# Stepwise editing of a minibinder against MATA-HMG

The target was MATA-HMG, a protein from the fungus Rhizophagus irregularis. Its binding site was largely helical, with adjoining loops, and mixed many lysines and arginines with polar and hydrophobic side chains.

Target sequence: MAAKRNVPNKQDILNHYDEHLNKINETVDKLLSAIKIGDIPNAIAFLPKSEKKNGHAKRPPNSNILCSNQLMNFGIRKIAENICEKYDYDKQRITILSRQFTGRIWKEIISDETKKYFEYLARDVDNLHKRKYPTYKLVKSARKKKLTFKYLS

Starting binder, a four-helix protein of 90 residues: SDDDEAKDEKLEDMFTVLDNYEDIEEEYSNELKPELKEELKDKVMELIEEGFSVEDAIEVLKLLKLAVDNEKQEEVLEKIIEELKEILEQ

The two are predicted to dock like this:
Amino acid sequence: MAAKRNVPNKQDILNHYDEHLNKINETVDKLLSAIKIGDIPNAIAFLPKSEKKNGHAKRPPNSNILCSNQLMNFGIRKIAENICEKYDYDKQRITILSRQFTGRIWKEIISDETKKYFEYLARDVDNLHKRKYPTYKLVKSARKKKLTFKYLS
Amino acid sequence: SDDDEAKDEKLEDMFTVLDNYEDIEEEYSNELKPELKEELKDKVMELIEEGFSVEDAIEVLKLLKLAVDNEKQEEVLEKIIEELKEILEQ
């Protein structure tokens, strides 16, 4: 029997963000420094490395996701890991905290100039994606639409 | 575990879906596109096809809901959760 773990509510997550603003700002400073010195990987590094399970190409990341991934690497994931260890949250809360934090950072801290940087990077990724997958469309589950929730029971 | 990694990967896929629609909503209006619900349900079906239960899918959606800071998107997630709960009650 697995031990029960604590479950944060949304307010707990918001409080964790506020309590770690110093480290969050340090992480943003690392991101800004990396952009300035050209240390962010070029667009080819951000192409999806695998296809969907059905063999179709995955959607390329947008600007927010590109920025979020860099923030996670520069320290946000580690902050989330430390919080989960301290409060005995389960492993999946690391992802939840990390993405909630990077989303707020994008909305509240990241400058318009930095957003433009990631918008241009995302455009470069999209252009490479179009060359690798020239017939790519958002392949919705058109065939999977025949499989509705009613078949799950 | 491998199951936790698969759930985490699906969580990341769903975050990508949500974020793409957030940008579109800013351009066109406050109204959410019905395609958001369809794409999220597609991700739920992918999880089920990998062998996870309906209860597992509900858990993943509840986790995703904790990280979402958009009331309209939270409502979509809750509606999907409610639909899955109804399936379990049948």

All structures and effects on binding described here were computed, and none was measured. Each design was made by editing the best design so far, initially the starting binder, and was compared with it.

## Design 1: E12Y and T16Y

E12Y with T16Y was predicted to leave binding essentially unchanged. In helix 1, Tyr12 gave up the glutamate's salt bridge to target Arg99 and its packing on Thr95. Tyr16 reached further than threonine, packing against target Arg59 and Ile65 and hydrogen bonding to the Arg59 backbone. Gains and losses may have cancelled, and the starting binder was retained.

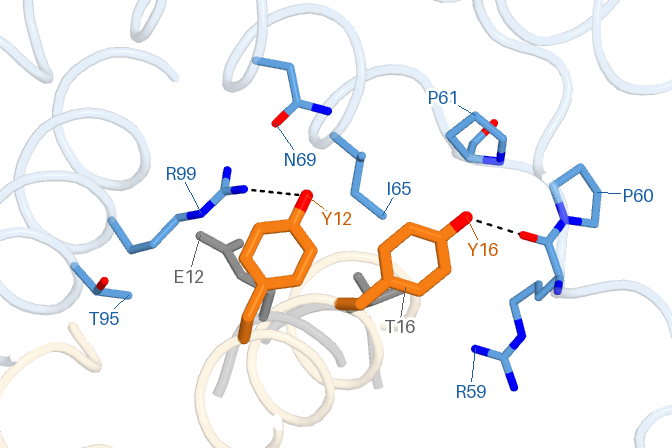
T16Y and E12Y near target Arg59, Ile65, Thr95 and Arg99, with old side chains in gray, new ones in orange and target residues in blue. Only one of the repeated predictions is pictured each time, with dashes for its possible hydrogen bonds; the text goes by what most predictions agree on, which may be fewer bonds.

## Design 2: V44A and D69I

Combining V44A and D69I was predicted to impair binding. Shortening Val44 in helix 2 removed its hydrophobic contact with target Phe149. Loop residue Ile69 packed against target Gln100, Gly103 and Arg104, but the binder shifted and lost contacts in helices 1 and 2, which probably outweighed that gain. Neither edit was kept.

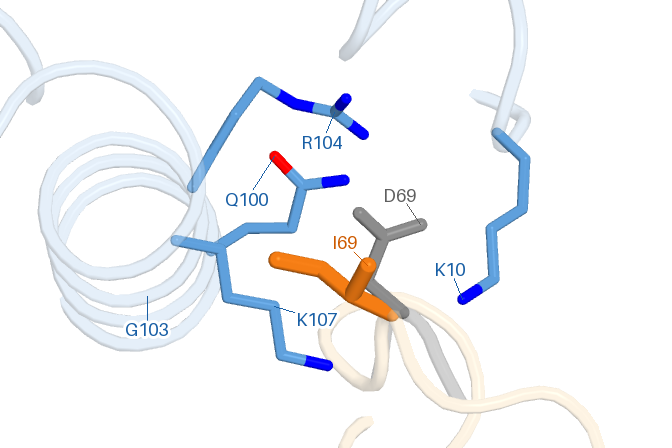
D69I near target Gln100, Gly103 and Arg104, with the old binder superimposed on the new pose.

## Design 3: E22K and L66V

No appreciable change in binding was predicted for E22K with L66V. The charge reversal in helix 1 removed a salt bridge to target Lys107, and in helix 3 the shorter Val66 only grazed target Asn9, where leucine had packed. New polar contacts from binder Glu12 may have compensated. The edits were not adopted.

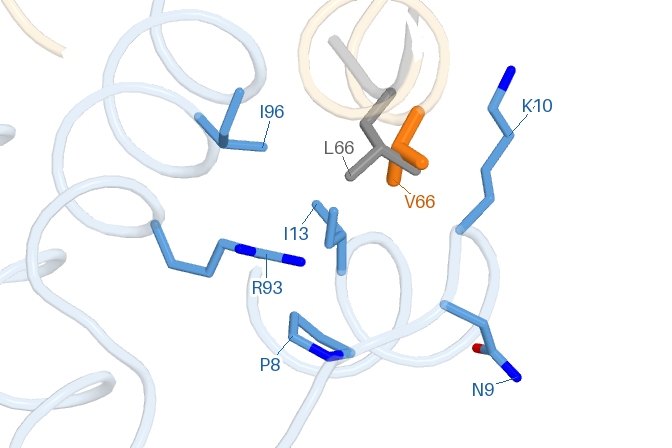
L66V beside target Pro8, Asn9, Lys10 and Ile13.

## Design 4: D8P and I48V

D8P and I48V together were predicted to impair binding severely, and no reliable complex emerged. Asp8 had hydrogen bonded to target Thr95, and Ile48 in helix 2 had packed against target Leu152. Proline lacks both the carboxylate and a backbone amide hydrogen, so it may have broken that bond and distorted helix 1. Both edits were discarded.

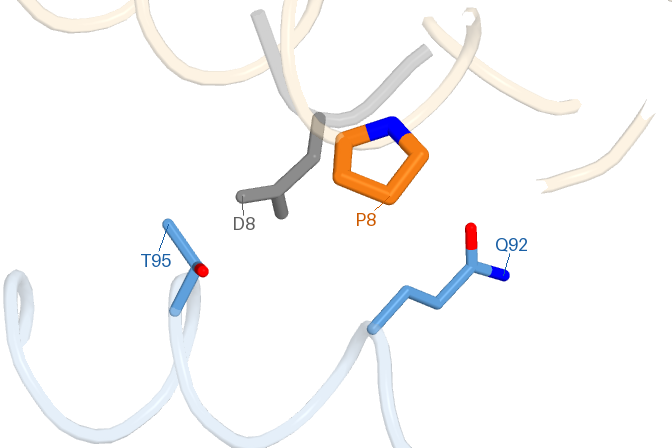
D8P with target Gln92 and Thr95.

## Design 5: E39D and L63V

A large loss of binding was predicted for E39D with L63V, which left the binder's placement uncertain. Glu39 in helix 2 had paired with target Arg59, while Leu63 in helix 3 had rested against target Gln92, Arg93 and Ile96. Each replacement was one carbon shorter and may have fallen short of its partners. The starting binder remained the best design so far.

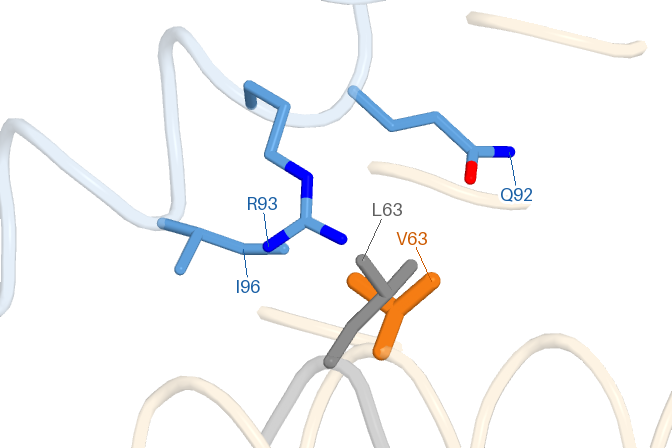
L63V with target Gln92, Arg93 and Ile96.

## Design 6: F15W and I87V

F15W with I87V was predicted to improve binding. In helix 1, Phe15 had packed against target Thr95, Ile96 and Arg99; tryptophan kept Arg99 and exchanged the others for Ile65 and Ser68. A broad indole ring suits both aliphatic surfaces and arginine. Val87 in helix 4 retained the isoleucine's partners, suggesting, without proving, that Trp15 mattered more. Both edits were carried forward.

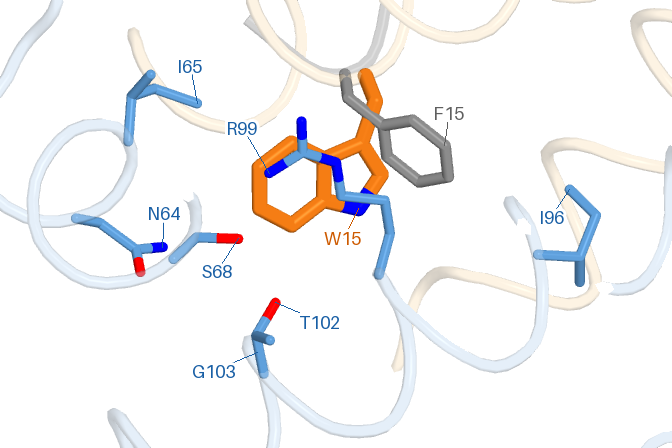
F15W among target Ile65, Ser68, Ile96 and Arg99.

## Design 7: E22R, E39K and L64M

The combination of E22R, E39K and L64M was predicted to impair binding sharply, with no dependable pose. Glu22 and Glu39 had formed salt bridges with target Lys107 and Arg59, whereas Leu64 in helix 3 had scarcely reached the target. Two new positive charges facing basic residues plausibly caused repulsion, although lysine at position 22 had been tolerated earlier. The edits were dropped.

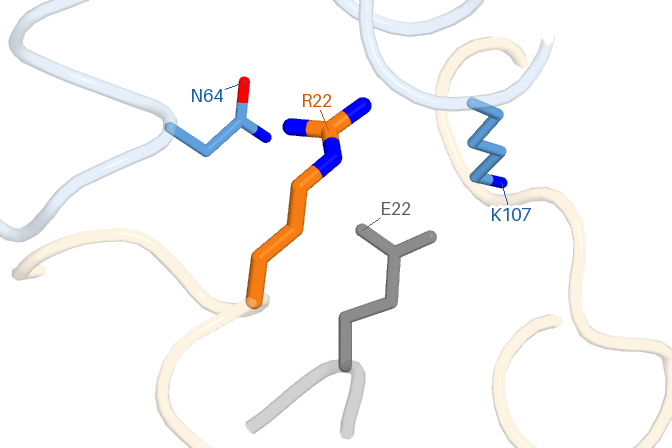
E22R near target Asn64 and Lys107, with the variant superimposed on the earlier design's pose.

## Design 8: N20Q, V68L and E74L

Binding was predicted to improve with N20Q, V68L and E74L. In helix 1, the longer Gln20 replaced a hydrogen bond to target Asn62 with bonds to Arg59 and the Pro60 backbone. Loop residue Leu68 preserved a backbone hydrogen bond to target Lys10. Leu74 in helix 4 lost the salt bridge to that lysine, but binder Asp69 formed one instead. Individual contributions were unresolved, and this became the best design so far.

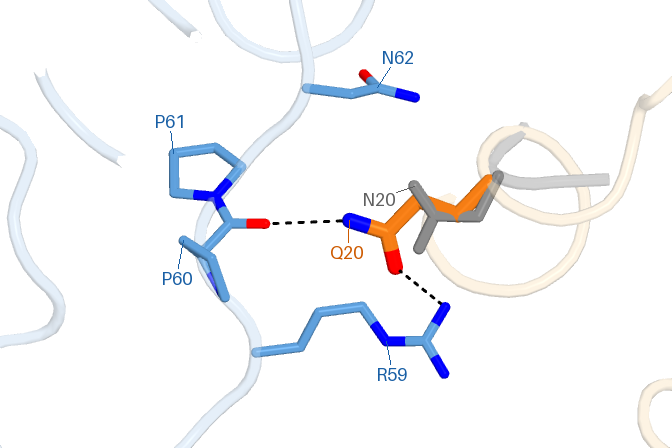
N20Q beside target Arg59, Pro60, Pro61 and Asn62.

## Design 9: E22D, M45E and L63F

Together, E22D, M45E and L63F were predicted to impair binding greatly and gave no trustworthy complex. Glu45 put a charge where methionine in helix 2 had packed against target Phe149 and Leu152. Phe63 may have crowded the surface around target Ile96, and Asp22 may have been too short to reach target Lys107. None was retained.

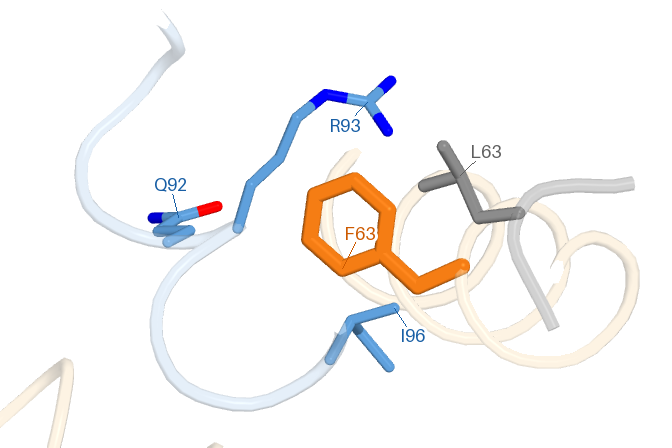
L63F against target Gln92, Arg93 and Ile96.

## Design 10: L66Q and L68E

L66Q with L68E was predicted to weaken binding substantially, leaving the pose unresolved. Leu66 had packed against target Lys10 and Ile13, and both leucines had made backbone hydrogen bonds to the target. Polar replacements may have removed hydrophobic packing that positioned this stretch of backbone. Both leucines were kept.

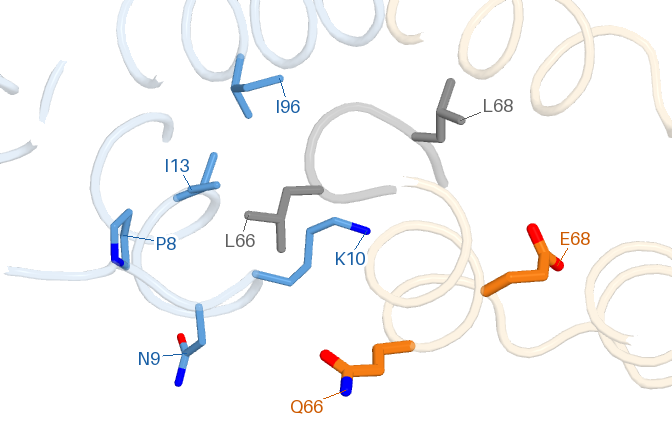
L66Q and L68E near target Lys10, Ile13 and Ile96, with the variant overlaid on the earlier design's pose.

## Design 11: Q20M and Y21S

For Q20M with Y21S, the prediction was strongly impaired binding and no reliable pose. Methionine could not reproduce the glutamine amide's hydrogen bonds to target Arg59 and Pro60. Neighboring Tyr21 had hardly touched the target, although its ring may have supported the binder's fold. The pair was rejected.

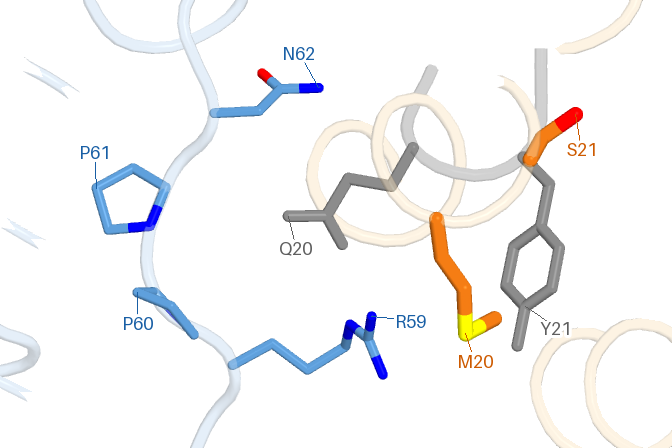
Q20M and Y21S near target Arg59, Pro60 and Asn62.

## Design 12: W15E and K65Q

W15E and K65Q were jointly predicted to impair binding severely, and the complex could not be modelled with confidence. Glutamate could in principle pair with target Arg99, but could not cover Ile65 and Ser68 as the indole had. Since binder Lys65 in helix 3 had only brushed target Lys10, losing the ring seemed the likelier cause. Neither edit was adopted.

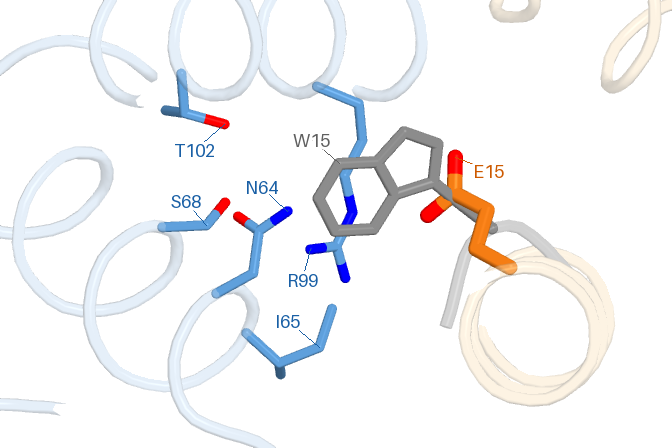
W15E with target Ile65, Ser68 and Arg99.

## Design 13: E12I, Y21N and E22R

A steep decline in binding was predicted for E12I, Y21N and E22R. Ile12 packed against target Ile65 and Arg99 without the former salt bridge, and Arg22 placed a like charge beside target Lys107. Asn21 made no steady contact, and binder Gln20 lost its bond to target Pro60. Because earlier designs had tolerated losing either salt bridge, disturbance around binder positions 20 and 21 may have contributed. The edits were discarded.

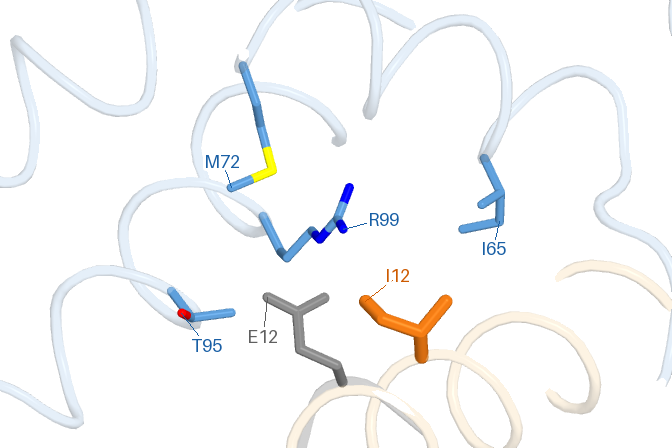
E12I near target Ile65, Thr95 and Arg99.

## Design 14: T16E, K41Y and D69E

T16E, K41Y and D69E were predicted to impair binding. Glu16 still packed against target Ile65, but Tyr41 in helix 2 lost the lysine's contact with target Phe149. Glu69 kept the salt bridge to target Arg104 while trading the one to Lys10 for a hydrogen bond to Gln100. The binder shifted and shed further hydrophobic contacts, a possible source of the decline. Design 8 remained the best design so far.

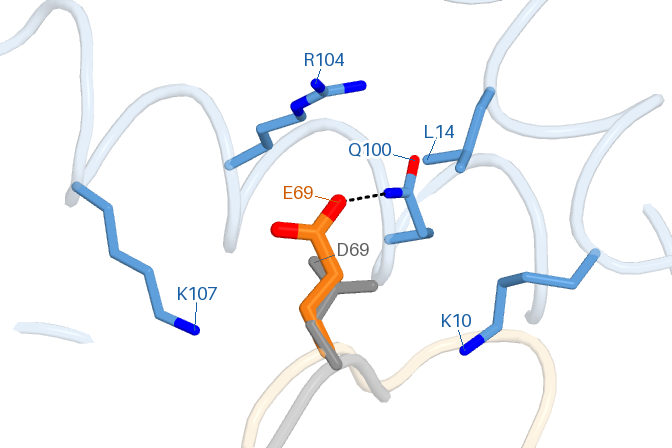
D69E with target Lys10, Gln100 and Arg104.

## Design 15: D19S and L63I

Improved binding was predicted for D19S with L63I. In helix 1, Ser19 gave up the aspartate's contacts with target Asn64, but hydrogen bonded through a backbone group to Asn62 and still packed against Ile65. Ile63 preserved leucine's size and its packing on target Arg93 and Ile96, while binder Leu11 took over the contact with Gln92. These small rearrangements did not clearly explain the gain. Both edits were carried forward.

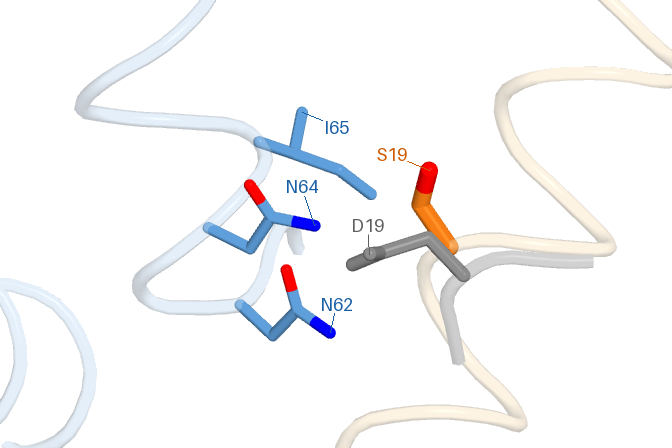
D19S beside target Asn62, Asn64 and Ile65.

## Design 16: E22L, E35R and A67Y

E22L, E35R and A67Y were predicted to impair binding heavily. Leu22 made a backbone hydrogen bond to target Asn62, and Arg35 in helix 2 only skimmed the target. In helix 3, Ala67 had packed against target Ile96; tyrosine instead made extensive contacts around Ser68, Thr102 and Trp106. However, the binder moved, and its Ile63 and Leu66 lost packing, suggesting that the ring fitted only by displacing the interface. The edits were not kept.

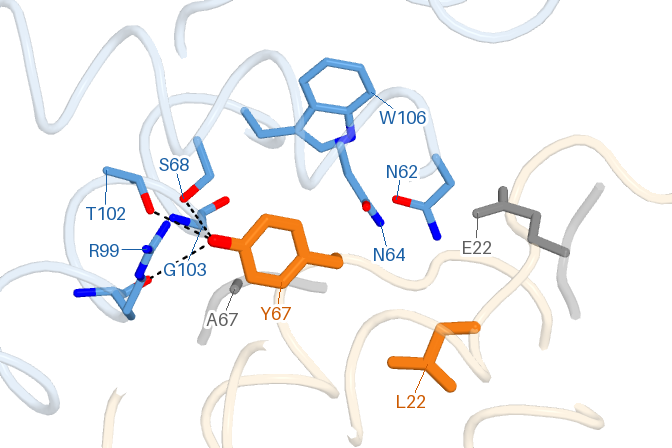
A67Y and E22L near target Asn62, Ser68, Thr102 and Trp106, with the old binder superimposed on the new pose.

## Final design and interface

Design 15 was the best overall, carrying F15W, D19S, N20Q, L63I, V68L, E74L and I87V. It had a confidently modelled interface and was predicted to bind far better than the starting binder.

Final sequence: SDDDEAKDEKLEDMWTVLSQYEDIEEEYSNELKPELKEELKDKVMELIEEGFSVEDAIEVLKILKLALDNEKQLEVLEKIIEELKEVLEQ

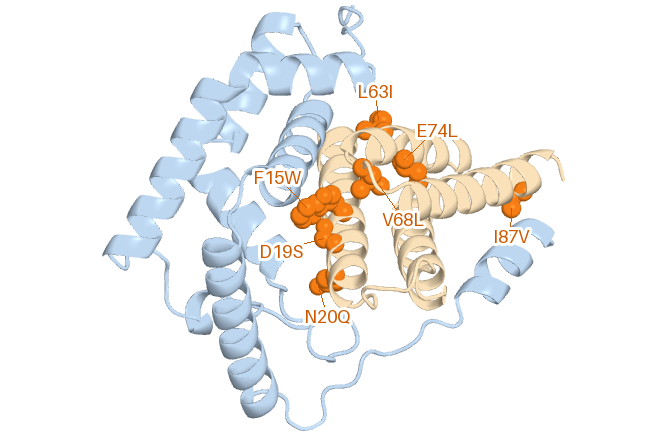
The final complex, with the target in pale blue, the binder in pale orange and side chains differing from the start as orange spheres.

Although no edit was tested alone, the predictions favored a large aromatic at binder position 15, against target Ile65 and Arg99, and an aliphatic residue of leucine or isoleucine size at 63, beside target Ile96. Binder Leu11 and a small Ala67 completed that patch. They also favored a small polar residue at 19, glutamine at 20 for target Arg59, and leucines at 66 and 68 near target Lys10.

Acidic binder residues suited the basic surroundings: Glu12 paired with target Arg99, Glu39 with Arg59, and Asp69 with Lys10 and Arg104. Helix 2 was less settled, finally meeting target Arg143 and Leu147 instead of Phe149 and Leu152, through binder Lys41, Asp42, Met45 and Glu49. The predictions disfavored combinations that introduced proline into helix 1, replaced hydrophobic contact residues with polar ones, added arginine at 22 or lysine at 39, or placed a bulky ring at 63 or 67.